# Shaping a minibinder against kynurenine formamidase

Our target is a bacterial kynurenine formamidase: MKIYDVSLPIKNDMLVWPGDQSVSIKQKTSVANDGVKLSMFSFSSHTGTHVDAPNHFVKNGIGVDKIPPEKLFGECVVLDLTKIDHQEILPSDLKSTEVKKGARILFKTGNYKYLRGSKFPDSYISLSLKAAEYLASKEVYLVGIDFLGIEKQKNPGHPVHKTLLKNGIVNVEGLELSNVPAGKYTILCMPLKVVDADGSPSRVFLIKD

We start from this minibinder: MTDLEKVEEKYIKIARKALRKFLEKKSPENIQNMEYLVMGGKVFLIDNPERIKELEEIEEKFEKKLKQ

Every structure and every effect on binding we discuss comes from computation, not from experiment.

## Contacts around the target's Phe205 and Phe73

Let's begin with Tyr36→Leu, on the binder's second helix, where the tyrosine lies against the target's Ile3, Asp5 and Phe205. In the prediction, the change seems to hurt. The variant can't be placed reliably on the target, so we can only suppose that leucine fits this patch less well. The starting design remains our incumbent, the best so far.

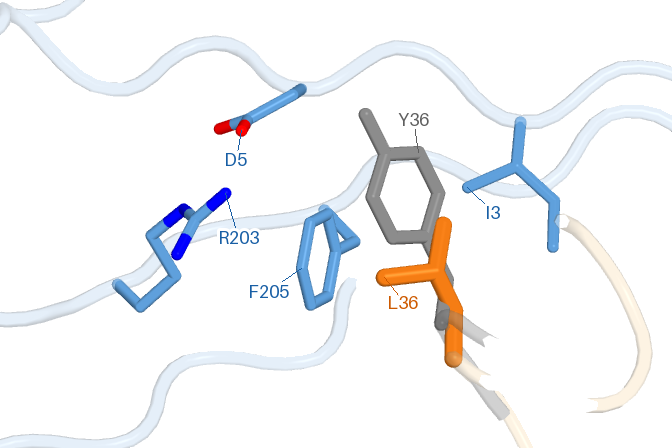
Tyr36→Leu, with the old side chain in gray, the new one in orange, and the target's Ile3, Asp5, Arg203 and Phe205 in blue. Throughout, dashed lines are the polar contacts of just the one model drawn; the text follows the consensus of the predictions, so the two can differ.

Now take Lys10→Ile, on the first helix. This lysine rests on the target's Phe73 and forms a salt bridge with its Glu75. Predicted binding worsens, and we keep the lysine. No dependable bound structure emerges, but isoleucine can't pair with a glutamate, which may be part of the cost.

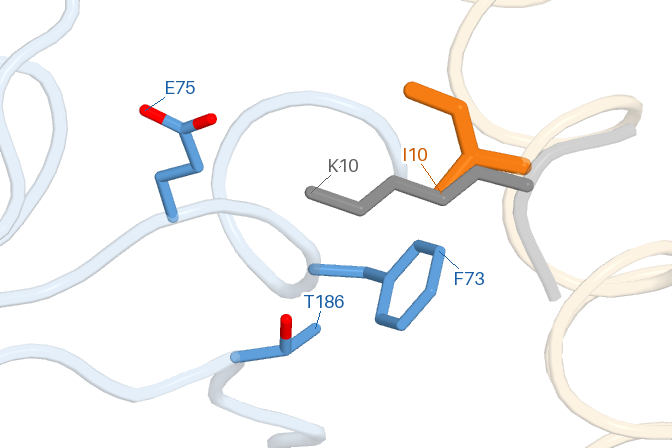
Lys10→Ile beside the target's Phe73, Glu75 and Thr186.

Next door, Tyr11→Phe removes the hydroxyl from a ring that touches the target's Phe73 and Leu188. According to the prediction, this variant binds better than the incumbent, and it takes over. The new ring keeps only the contact with Phe73, so added packing isn't the explanation. Perhaps the hydroxyl is costly to bury among nonpolar side chains.

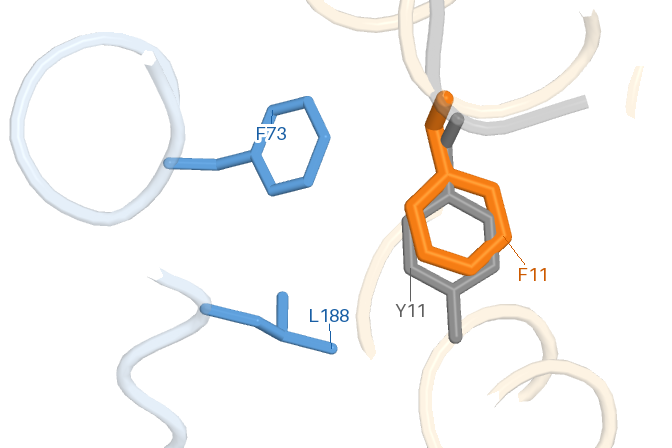
Tyr11→Phe with the target's Phe73 and Leu188.

With Phe11 in the binder, we try Leu4→Phe, replacing a leucine that sits against the target's Pro69. The mutation gives a predicted affinity that is badly compromised, so leucine stays. We have no trustworthy complex to inspect, though a rigid ring may simply be too bulky here.

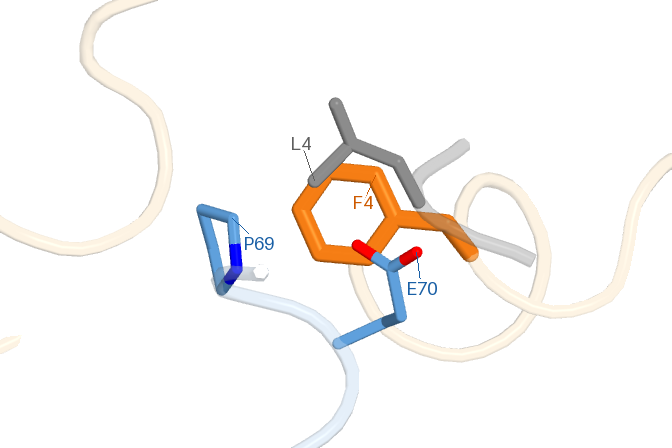
Leu4→Phe near the target's Pro69 and Glu70.

## The target's N-terminus and neighbouring strands

Here are three mutations together: Lys17→Asp, Glu29→Tyr and Asn33→Met. The lysine touches the target's Met1 and makes a salt bridge with its Asp209, while the glutamate only grazes its Met1 and Lys2. The asparagine hydrogen-bonds to the backbone of Met1 and leans on the target's Ile3.

Carrying all three, the binder is severely impaired in modelled binding, and none is kept. There is no convincing bound arrangement. Aspartate would face a like charge and methionine lacks asparagine's amide, but this variant can't apportion the blame.

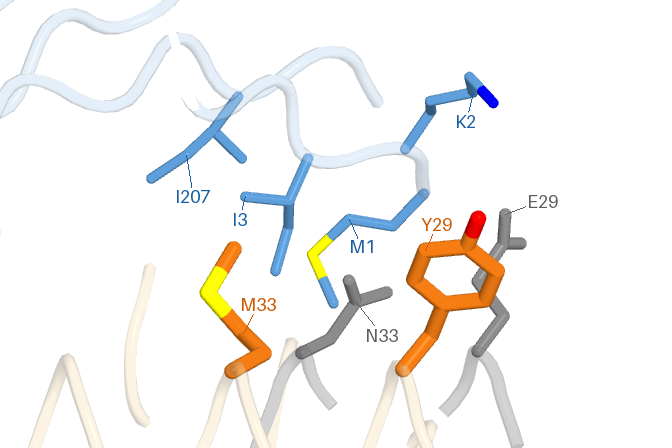
Asn33→Met and Glu29→Tyr with the target's Met1, Lys2, Ile3 and Ile207.

What about Tyr36→Met? In the incumbent, the tyrosine covers the target's Ile3 and Phe205. For this variant we'd expect weaker binding, so we set it aside. Methionine reaches both residues and the target's Asp5 too, but elsewhere the binder's Lys10 loses its salt bridge to the target's Glu75. That loss, or the cost of ordering a flexible side chain, could contribute.

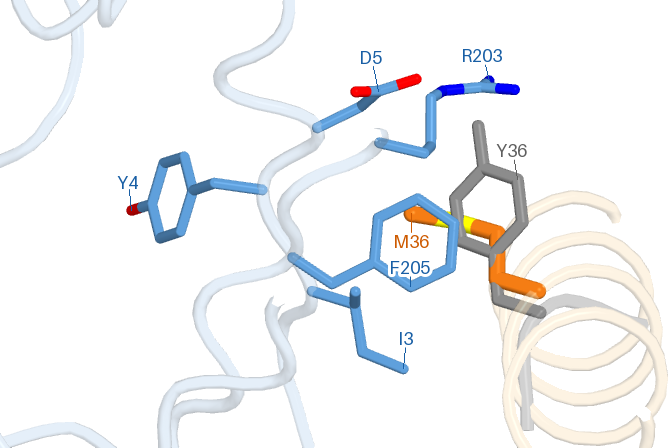
Tyr36→Met among the target's Ile3, Tyr4, Asp5, Arg203 and Phe205.

Now consider Asn33→Met alone, replacing the amide that bonds to the target's Met1 backbone beside Ile3. The change seems to hurt greatly in the prediction, and the incumbent stands. The binder finds no well-defined position, plausibly because that hydrogen bond is gone. This mutation suffices for a large loss, though that doesn't clear its two earlier companions.

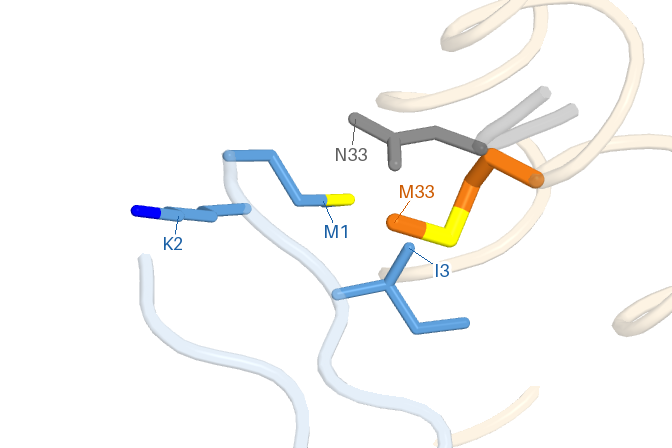
Asn33→Met by the target's Met1, Lys2 and Ile3.

Tyr36→Arg puts a long, charged side chain where the ring meets the target's Ile3 and Phe205. Computed binding worsens, and we don't keep it. Yet arginine retains both contacts and adds a hydrogen bond to the backbone of Ile3. The contacts alone don't explain the result; holding a charge against nonpolar residues may cost more than the bond repays.

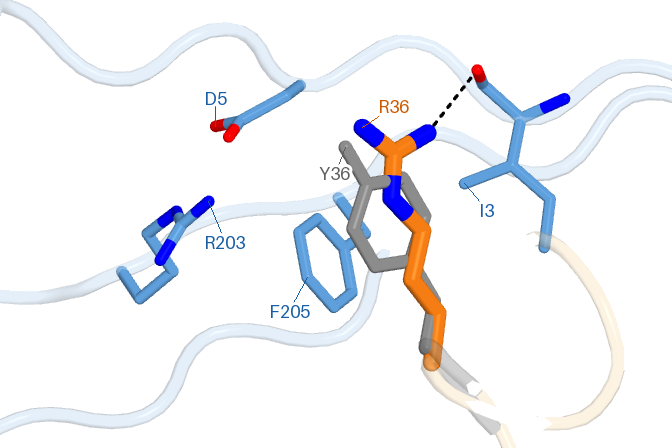
Tyr36→Arg with the target's Ile3, Asp5, Arg203 and Phe205.

Our next variant combines Leu4→Ser, Lys17→Ile and Glu29→Leu. On the target, the leucine touches Pro69, the lysine meets Met1 and pairs with Asp209, and the glutamate brushes Met1 and Lys2. The prediction has it binding far worse than the incumbent, so all three are dropped. Its placement is too uncertain to read, but losing the salt bridge or the packing against proline could each matter.

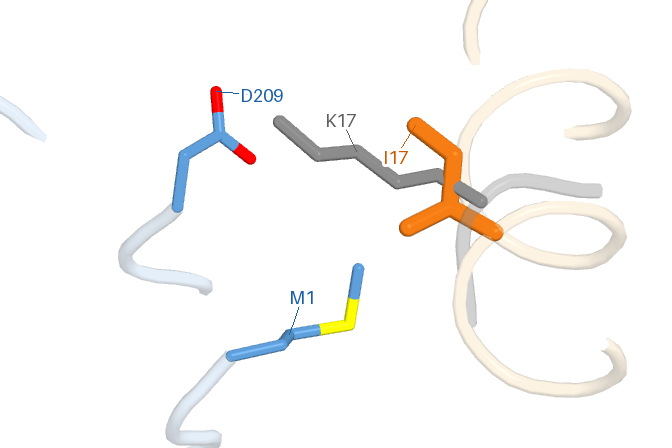
Lys17→Ile beside the target's Met1 and Asp209.

Lys21→Glu reverses the charge of a first-helix residue that rests on the target's Met1. Introduced into the binder, it improves the predicted affinity, and we have a new incumbent. The glutamate hydrogen-bonds to the backbone of Met1. A likely reason for the gain is that the target chain shown begins here, and an amino terminus suits a carboxylate better than it suits a lysine.

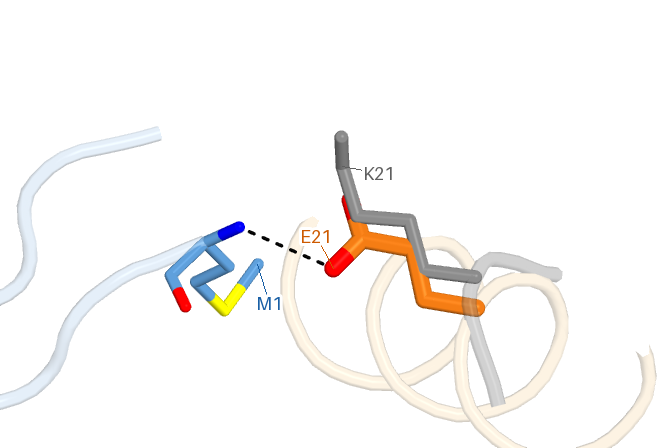
Lys21→Glu at the target's Met1.

## The two ends of the interface, at the target's Glu70 and Met1

Near the other end of that helix, Asp3→Lys replaces an aspartate that touches the target's Glu70 and hydrogen-bonds to its Tyr141. Carrying it, the binder is about unchanged in predicted binding, and we retain aspartate. Lysine makes the same contacts, with no salt bridge to Glu70, which suggests that charge matters little here.

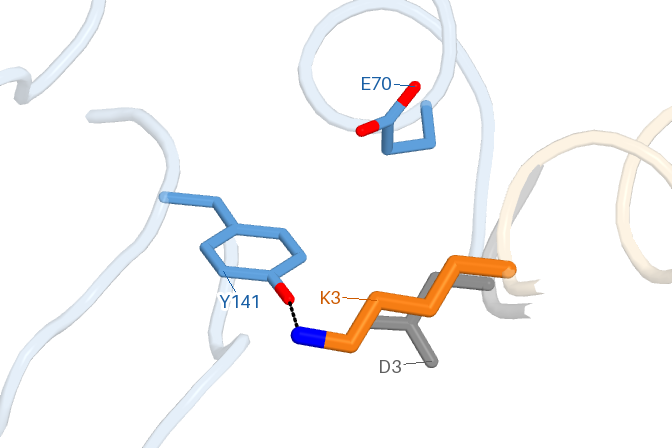
Asp3→Lys with the target's Glu70 and Tyr141.

With Asn33→Thr, another polar residue takes the place of the asparagine that engages the target's Met1 backbone and Ile3. We'd expect binding to be much weaker than the incumbent's, so asparagine stays. No reliable complex is predicted. Polarity alone appears insufficient, perhaps because the shorter threonine can't reach the backbone.

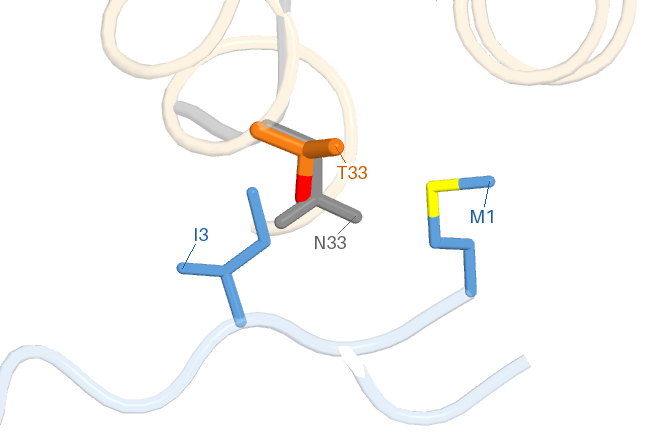
Asn33→Thr near the target's Met1 and Ile3.

Back on the first helix, Val7→Ser replaces a valine lying against the target's Glu70 and Phe73. Computationally, the change seems to help, and we carry it forward. Serine touches only Phe73, so the contacts offer no clear reason. One possibility is that valine, which branches right next to the backbone, sits awkwardly in this part of the helix.

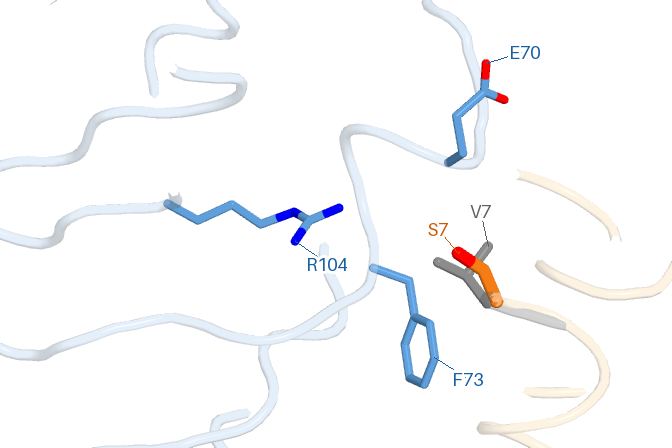
Val7→Ser with the target's Glu70, Phe73 and Arg104.

Asn33→Trp brings a large aromatic ring to the spot where asparagine meets the target's Ile3 and bonds to its Met1 backbone. Modelled binding worsens sharply, and the incumbent is unchanged. We get no credible bound structure; presumably tryptophan can't reproduce the amide's geometry, and it may crowd the site too.

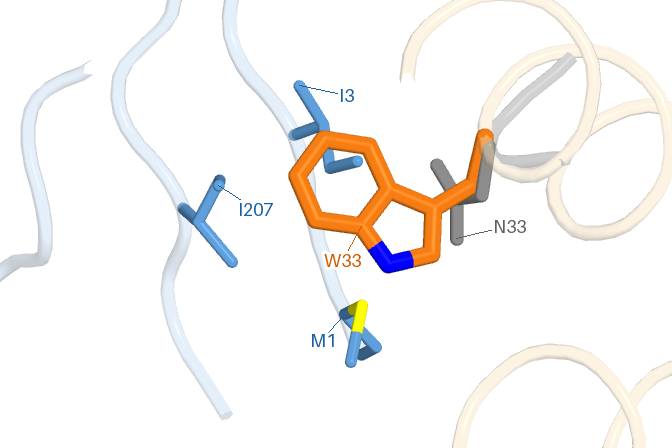
Asn33→Trp, laid onto the earlier design's pose, with the target's Met1, Ile3 and Ile207.

Now we alter both helices, with Ser7→Met, Lys10→Ser and Tyr36→Val. The serine touches the target's Phe73, and the lysine by now only skims its Phe73, Glu75 and Thr186. The tyrosine lies across the target's Ile3, Asp5 and Phe205. According to the prediction, this variant binds better than the incumbent, and all three mutations go forward.

The binder's Met7 spans the target's Pro69, Glu70 and Phe73, while Ser10 hardly reaches Phe73, and Val36 keeps hold of Ile3 and Phe205. Elsewhere, the binder's Phe44 gains the target's Leu72 and Met190, and the binder's Leu4 slips away from Glu70. Fuller nonpolar packing is a plausible explanation, but we can't credit any single mutation.

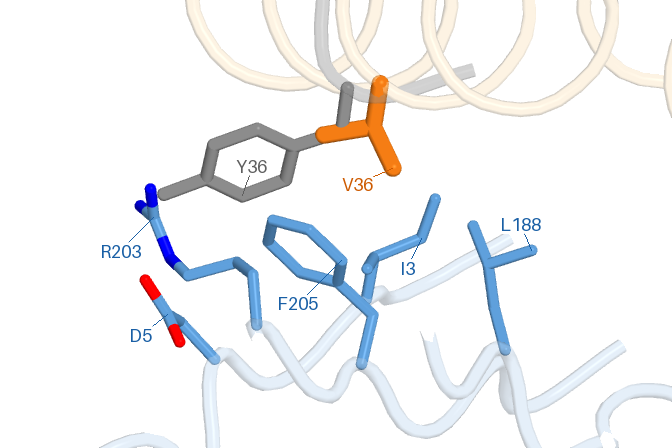
Tyr36→Val among the target's Ile3, Asp5, Leu188, Arg203 and Phe205.

On that background, take Asp3→Gln, Leu4→Arg and Ala18→Met. On the target, the aspartate touches Glu70 and bonds to Tyr141, the leucine lightly brushes Pro69 and Glu70, and the alanine rests on Met1. Together the mutations compromise the predicted affinity, and none is adopted.

Arginine gains packing on Pro69 and a salt bridge with Glu70, and methionine still touches Met1. However, glutamine loses the bond to Tyr141, and the binder's Glu21 ends up near the target's Asp209, a like charge. Those costs may outweigh the new salt bridge.

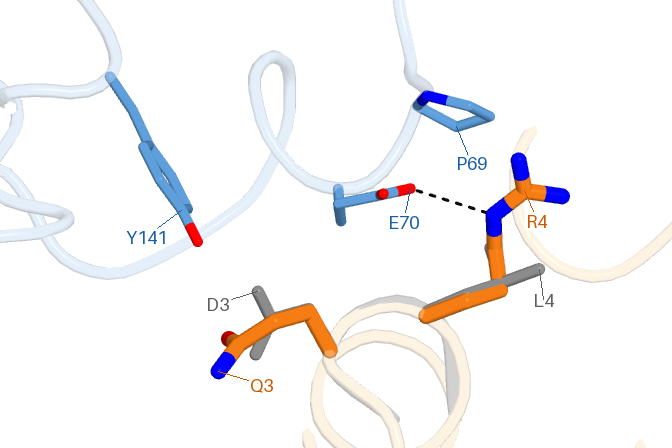
Asp3→Gln and Leu4→Arg with the target's Pro69, Glu70 and Tyr141.

## The interface as a whole

Our best design carries Val7→Met, Lys10→Ser, Tyr11→Phe, Lys21→Glu and Tyr36→Val. It is predicted to bind far better than the start, and its interface is modelled with confidence.

Here is its sequence: MTDLEKMEESFIKIARKALREFLEKKSPENIQNMEVLVMGGKVFLIDNPERIKELEEIEEKFEKKLKQ

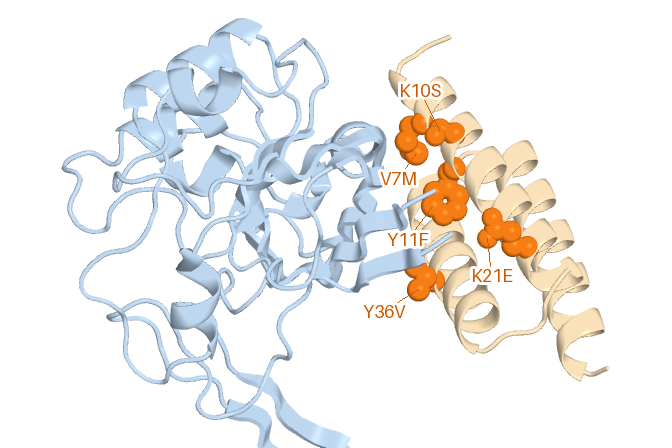
The whole final complex, with the target in pale blue, the binder in pale orange, and side chains that differ from the start as orange spheres.

So what does this target want? The predictions favor nonpolar cover for its Phe73, supplied by the binder's Met7, Phe11 and Phe44. That surface continues with the binder's Val36, Leu37, Met39 and Val43 over the target's Ile3, Phe205 and Met190, and with the binder's Ile14 and Ala18 on the target's Met1. Several of these positions are never varied, so their role rests on modelled contacts alone.

At the target's N-terminus, the predictions favor precise polar partners. Above all, that means asparagine at binder position 33, where methionine, threonine and tryptophan all fare far worse. Glutamate is preferred to lysine at 21, and the binder's Lys17 pairs with the target's Asp209, though we never test it alone.

As for what to avoid in the binder, the predictions disfavor phenylalanine at 4, valine at 7, isoleucine at 10 and tyrosine at 11. At 36, leucine, methionine and arginine each fall short of tyrosine, and valine is supported only in the company of Met7 and Ser10.